# Minibinder variants against N-terminal amino-acid N(alpha)-acetyltransferase NatA

The target is eukaryotic N-terminal amino-acid N(alpha)-acetyltransferase NatA.

Target sequence: MNIRCATPNDLMNMQHCNLLCLPENYQMKYYFYHGLSWPQLSYVAEDEKGKIVGYVLAKMEEDSDDDPHGHITSLAVKRSHRRLGLAQKLMDQSSRAMVECFNAKYVSLHVRKSNRAALHLYNKYFEISN

Starting binder sequence: NQGAKDARLAKQYLKLLIKYLEENSDAPEVKEAVKAAKKLIKKYKKDNAKSARKFKMMFFYLLPYFRPGDEDKELNKADQKWAYSPEEILN

Folding the sequences together gives this model.
């Protein structure tokens, strides 16, 4: 498994991964918007054949009167590649980039209460980063 | 050298956006906007900070030409802010 910064050629495959993994789907314009606005913040996980099996799409919040902070817009890992720590590794890379490139003071995300797998993952992530 | 990297990246995104718009729209206003973007790419051959800025400006000019759709209301609730405390995520 390899985790690397997303490139422009990854955007279509990131959307494809989103379609396979999540009921809510982003239009390609959001992938374009994130990719050029914050090229340092989005990451992909790829298998040994170079196929994308997971991604994180992230941004800096633009309209905040608050300290600068990042936001994880979308995070997905294909079912066949879950329980390998990929989602945590993707979040770690994106969050590190938010701090290093944009001086982020914290990271926000929005998750539905019904998504117990996501809530479990985020709880473990924050416990580790403490 | 950072300006050159920025220009190459912005040009890659602009070219991909042009391709996507051409494949997904026949609207005359999209064709005219794409034509302007292609002219910009031909005009700015050097990869530097100036061309990077021009490519970014054109990119964000083109971006609204994606067909309008409903915003995802679940994602628009993303204005919530979190402290880094894991305990507060579940409560």
């Amino acid at each position: 498994m390899n985790i690397r910064c997303a490139t422009p050629n990854d955007l279509m495959n990131m959307q494809h991964c989103n379609l396979l993994c999540l009921p809510e789907n982003y239009q390609m314009k959001y992938y374009f918007y994130h990719g050029l606005s914050w090229p340092q913040l989005s990451y992909v996980a790829e298998d040994e054949k170079g196929k994308i099996v997971g991604y994180v799409l992230a941004k800096m919040e633009e309209d905040s009167d608050d300290d600068p902070h990042g936001h994880i817009t979308s995070l997905a890992v294909k079912r066949s590649h879950r329980r390998l720590g990929l989602a945590q590794k993707l979040m770690d890379q994106s969050s590190r980039a938010m701090v290093e490139c944009f001086n982020a003071k914290y990271v926000s995300l929005h998750v539905r209460k019904s998504n117990r797998a996501a809530l479990h993952l985020y709880n473990k992530y924050f416990e580790i980063s403490n | 050298n950072q300006g050159a990297k920025d220009a190459r990246l912005a040009k890659q995104y602009l070219k991909l956006l042009i391709k996507y718009l051409e494949e997904n729209s026949d609207a005359p206003e999209v064709k005219e906007a794409v034509k302007a973007a292609k002219k910009l790419i031909k005009k700015y051959k050097k990869d530097n900070a100036k061309s990077a800025r021009k490519f970014k400006m054109m990119f964000f000019y083109l971006l609204p030409y994606f067909r309008p759709g409903d915003e995802d209301k679940e994602l628009n609730k993303a204005d919530q802010k979190w402290a880094y405390s894991p305990e507060e995520i579940l409560n």

All structures and outcomes here are computed predictions, not laboratory measurements.

## Binder helix 4 and its flanking loops

The first step mutates binder Tyr84 to Phe, at a loop position with no stable target contact. Predicted binding is unchanged, and the starting design remains the parent sequence. The binder shifts, and Phe84 rests against target Leu75. Losing the hydroxyl may suit this nonpolar neighbour, but brings no evident advantage.

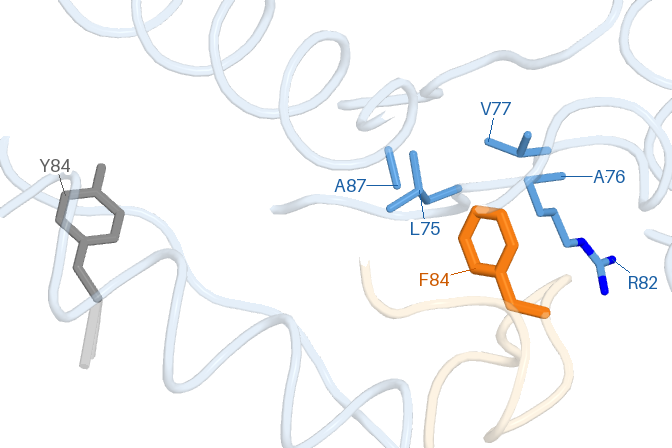
Tyr84 to Phe (old side chain gray, new orange), with target Leu75, Ala76, Val77, Arg82 and Ala87 in blue and the old binder overlaid on the new pose. The close-ups each come from a single predicted structure, whose polar contacts are dashed; only those that persist from model to model count as bonds in the text.

Next, the binder's own Leu75, a helix 4 residue touching target Tyr26, becomes Phe. The mutation is predicted to be tolerated, but is not kept. The binder moves and the ring finds no lasting partner, suggesting that the Tyr26 contact contributes little.

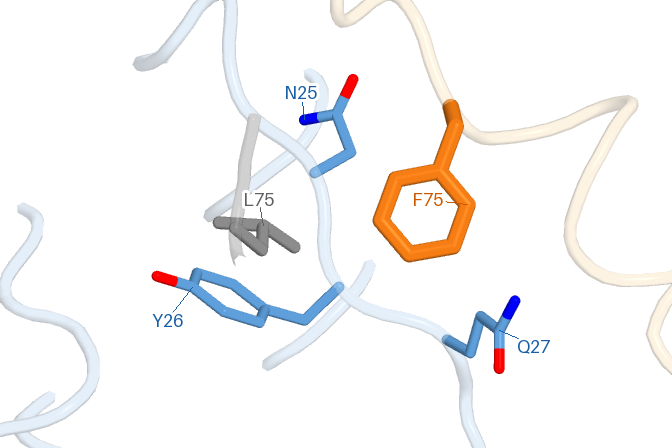
Leu75 to Phe, overlaid on the new pose near target Asn25, Tyr26 and Gln27.

Binder Asp72 to Thr alters a loop residue that has no consistent contact with the target. By the model, the variant is about as likely to bind, so the parent sequence stays. Thr72 is also unengaged, although a change in placement brings binder Leu75 against target Tyr33.

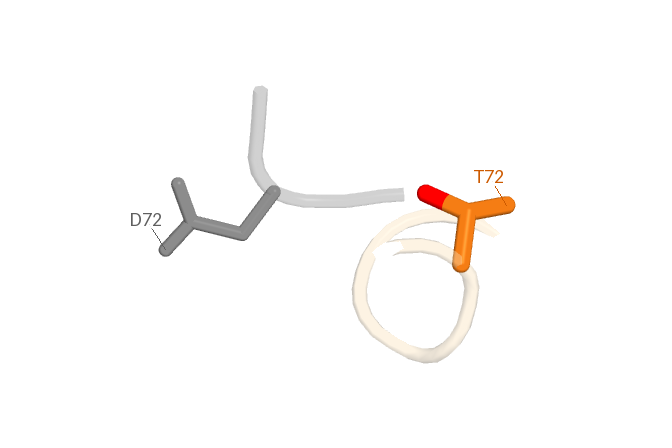
Asp72 to Thr, overlaid on the new pose, with no target residue near enough to draw.

## Binder helices 1 and 3

In helix 1, binder Leu9 lies against target Pro8 and Pro39, and this step replaces it with Tyr. Predicted binding is greatly reduced, and the mutation is dropped. The variant cannot be placed reliably on the target. Plausibly, the space by the prolines accepts a compact aliphatic side chain but not a long ring with a polar tip.

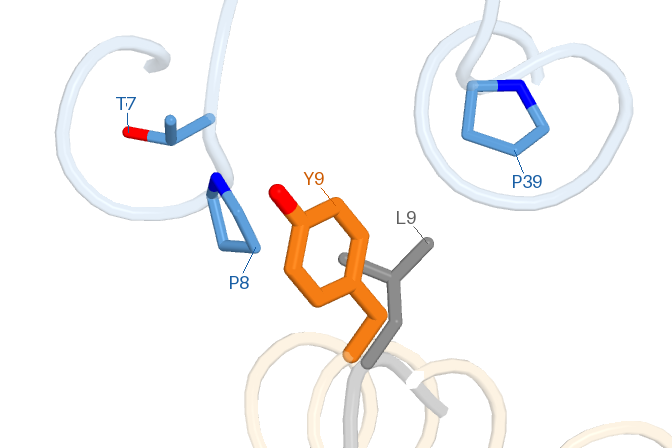
Leu9 to Tyr, with target Thr7, Pro8 and Pro39.

Binder Leu63 to Lys changes a helix 3 residue that sits against target Lys29 and Tyr33. The modelled interface deteriorates sharply, and the parent sequence is retained. No dependable binding arrangement emerges. A likely cause is the introduction of positive charge at a packing position beside the target's own lysine.

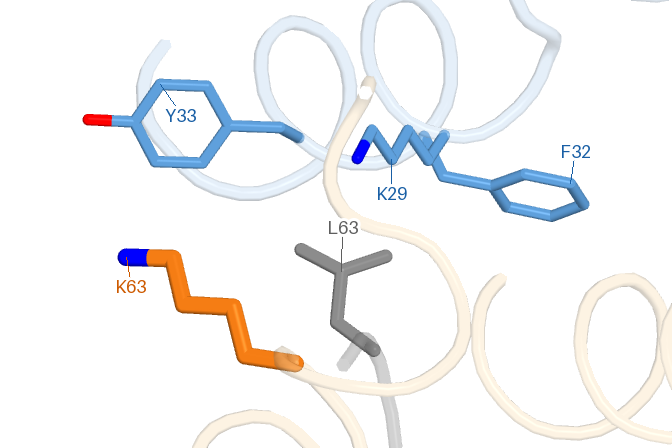
Leu63 to Lys, overlaid on the earlier pose with target Lys29, Phe32 and Tyr33.

The following step mutates the same binder residue, Leu63, to Trp, again beside target Lys29 and Tyr33. This variant is far less likely to bind, by the model, and is discarded. Its position on the target is also uncertain. Together, the two substitutions suggest that this site needs both nonpolar character and moderate size.

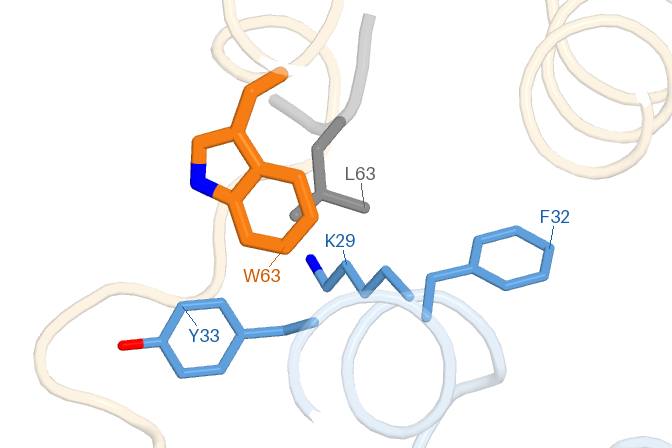
Leu63 to Trp, with target Lys29, Phe32 and Tyr33.

## Aromatic positions in binder helices 4 and 1

Binder Trp82 to Lys replaces a helix 4 ring that contacts target Leu109. The mutation is predicted to strengthen binding and enters the parent sequence. The binder repositions, Lys82 forms a hydrogen bond with target Asn123, and binder Phe60 gains contact with target Leu36. The benefit may come from the flexible polar side chain itself or from the altered seating of helix 3.

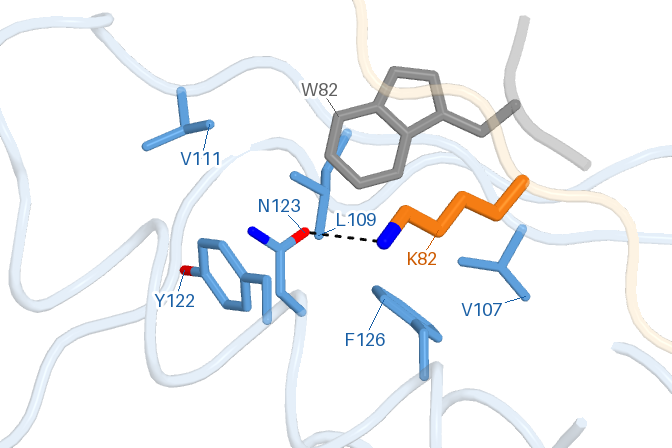
Trp82 to Lys, with target Val107, Leu109, Val111, Tyr122, Asn123 and Phe126.

In this new parent sequence, binder Tyr20 of helix 1 touches target Met28 and Phe32. Mutating Tyr20 to Trp is predicted to be damaging, so Tyr stays. Trp keeps those partners and adds target Met12, while binder Tyr13 reaches target Phe32 and binder Lys82 reaches target Ile128. The added contacts do not explain the decline, though the larger ring may fit less comfortably.

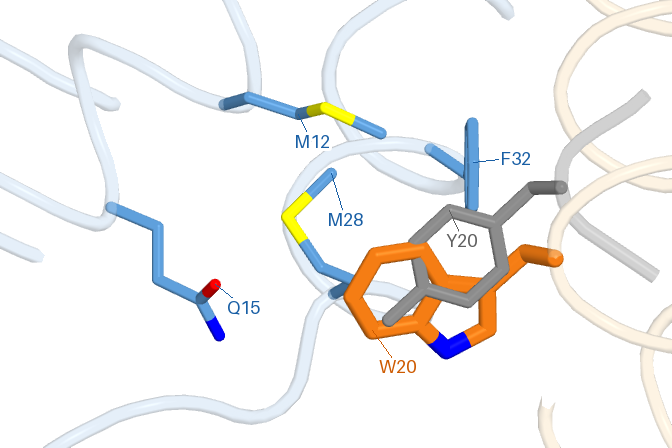
Tyr20 to Trp, with target Met12, Gln15, Met28 and Phe32.

## The binder's C-terminal segment and the interface rim

Binder Tyr84, whose loop now lies against target Phe126, is next changed to Ser. Predicted binding stays about level, and the mutation is not adopted. The binder shifts and Ser84 has no steady partner. With both Phe and Ser tolerated in the predictions, this side chain appears to matter little.

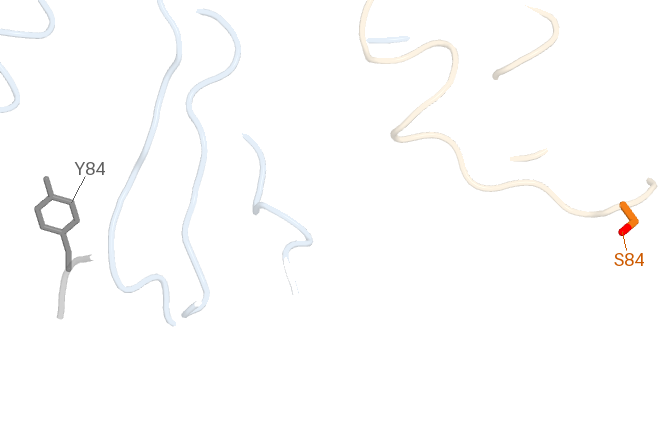
Tyr84 to Ser, overlaid on the new pose, with no target residue within drawing range.

Binder Leu90 to Phe enlarges a helix 5 residue that contacts target Arg96 and Val99. The modelled interface neither improves nor deteriorates, leaving the parent sequence in place. As the binder moves, Phe90 loses those contacts and binder Tyr20 picks up target Met12. The helix 5 contact is probably dispensable.

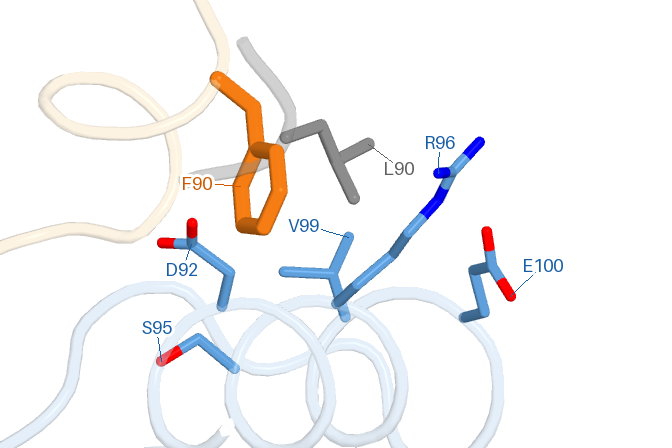
Leu90 to Phe, with target Asp92, Ser95, Arg96, Val99 and Glu100.

In helix 3, binder Lys56 only grazes target Leu36. Its mutation to Gln is predicted to be tolerated, without a gain, and is not carried forward. Gln brushes the same leucine, and a shift again brings binder Tyr20 to target Met12. Positive charge seems unnecessary here.

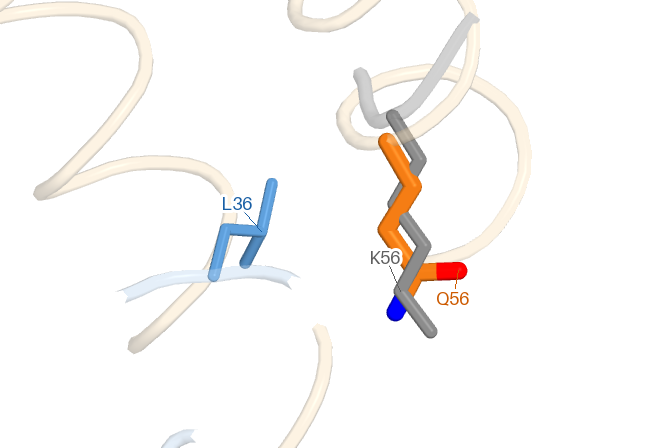
Lys56 to Gln, with target Leu36.

Binder Lys77 to Leu changes a helix 4 residue with no persistent target contact in the current parent sequence. Predicted binding is unchanged, and Lys remains. Leu77 likewise finds no partner, which probably explains the indifference, and binder Tyr20 once more gains target Met12.

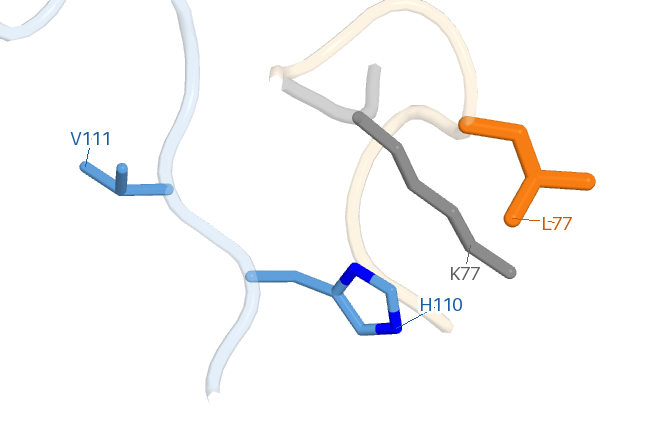
Lys77 to Leu, with target His110 and Val111.

## The target surface around Lys29, Phe32 and Tyr33

Binder Asp79, in helix 4, makes only glancing contact with target His110, and this step turns it into Ile. The modelled interface improves, and the mutation joins Lys82 in the parent sequence. In a shifted arrangement, Ile79 settles against target Lys29 and Tyr33. Binder Asp72 and Asn76 gain hydrogen bonds to target Tyr30 and Lys29, respectively, and binder Lys81 forms a salt bridge with target Asp63. A branched nonpolar side chain plausibly suits the tyrosine ring and the lysine's hydrocarbon stem, helping helix 4 dock where these polar contacts can form.

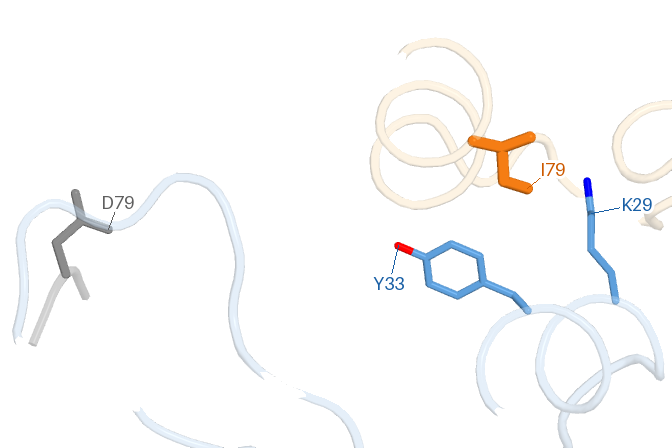
Asp79 to Ile, overlaid on the new pose with target Lys29 and Tyr33.

Binder Phe66 to Leu alters a loop residue that rests on target Met28, Lys29 and Phe32. The mutation is predicted to be advantageous and is carried forward. Leu66 keeps Lys29 and Phe32 but gives up Met28. The contacts alone do not account for the gain; the smaller side chain may simply fit this surface more easily.

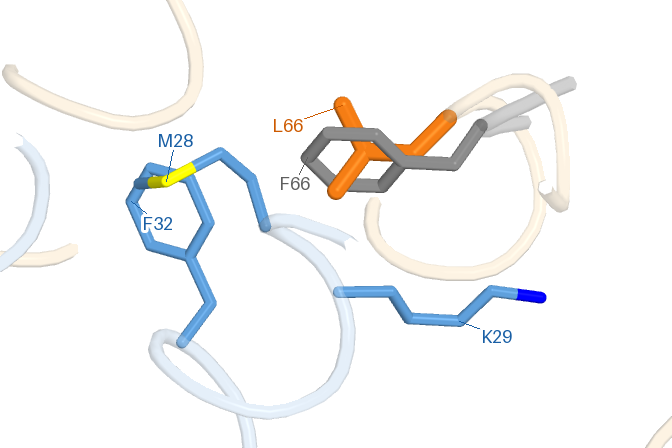
Phe66 to Leu, with target Met28, Lys29 and Phe32.

Back in helix 1, binder Leu16 bridges target Pro8 and Phe32. Mutating Leu16 to Trp is predicted to weaken binding, and the parent sequence stands. Trp16 touches target Pro8 and Asn9 but no longer Phe32, and binder Leu9 loses its own contact with Pro8. The bulky ring seems to disturb the packing of its neighbourhood.

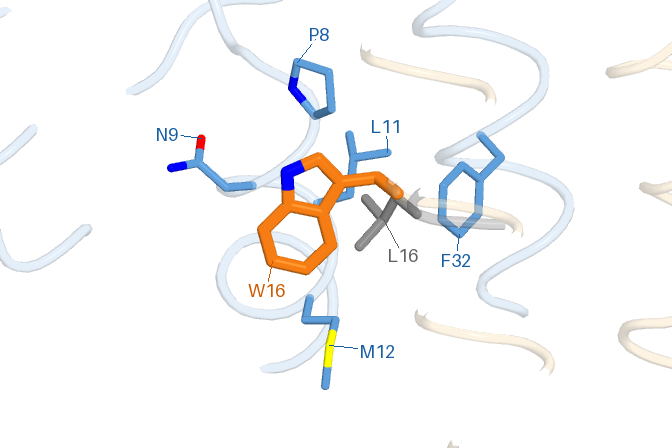
Leu16 to Trp, with target Pro8, Asn9, Leu11, Met12 and Phe32.

Binder Leu75, which now nestles against target Lys29, Tyr30 and Tyr33, is changed to Asp. The variant is less likely to bind, by the model, and is set aside. The binder moves, and Asp75 retains only Tyr30. Binder Lys56 parts from target Leu36, binder Asp72 loses its hydrogen bond to target Tyr30, and binder Lys81 loses its salt bridge with target Asp63. A short, charged side chain probably cannot cover this largely aromatic patch. The Phe tolerated earlier is nonpolar, and was tested with helix 4 placed differently.

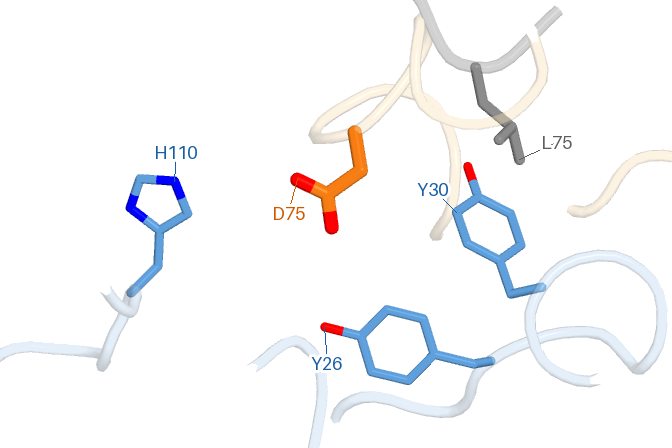
Leu75 to Asp, overlaid on the new pose with target Tyr26, Tyr30 and His110.

## The whole interface

The best design carries Trp82 to Lys, Asp79 to Ile and Phe66 to Leu. Its predicted binding is greatly improved over the start, and its interface is modelled with confidence. In this complex, binder Lys82 has different partners, forming a hydrogen bond with target Ser37 and a salt bridge with target Glu62.

Final binder sequence: NQGAKDARLAKQYLKLLIKYLEENSDAPEVKEAVKAAKKLIKKYKKDNAKSARKFKMMFFYLLPYLRPGDEDKELNKAIQKKAYSPEEILN

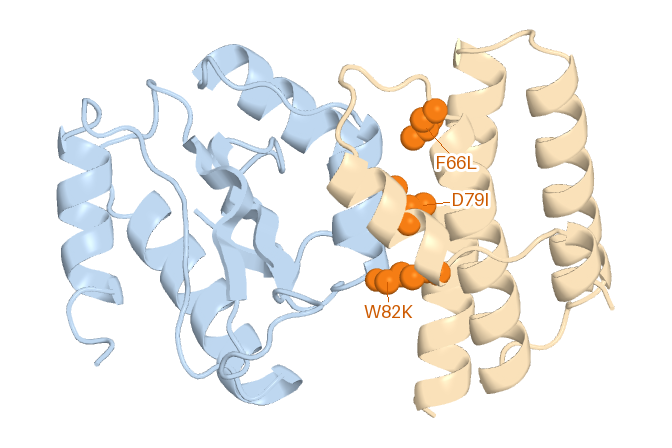
The final complex, with the target pale blue, the binder pale orange and the side chains that differ from the start as orange spheres.

The predictions favor a closely fitted nonpolar face over target Pro8 and the helix bearing Lys29, Phe32, Tyr33 and Leu36. On the binder, this means medium-sized aliphatic side chains: Leu at 9, 16, 63, 66 and 75, and Ile at 79. Tyr is preferred to Trp at binder position 20. Binder Gln12, Tyr13, Leu17, Phe59 and Phe60 complete the face, with Tyr13 hydrogen bonding to the backbone of target Gly35, although none of these is varied.

Around that face, the favored design places polar binder residues at 72, 76, 81 and 82, including lysines opposite target Glu62 and Asp63. Binder positions 56, 77, 84 and 90 appear indifferent to the substitutions tried. The predictions argue against larger rings at binder positions 9, 16, 20 and 63, even where they add contacts, and against charged replacements such as Lys at 63 or Asp at 75.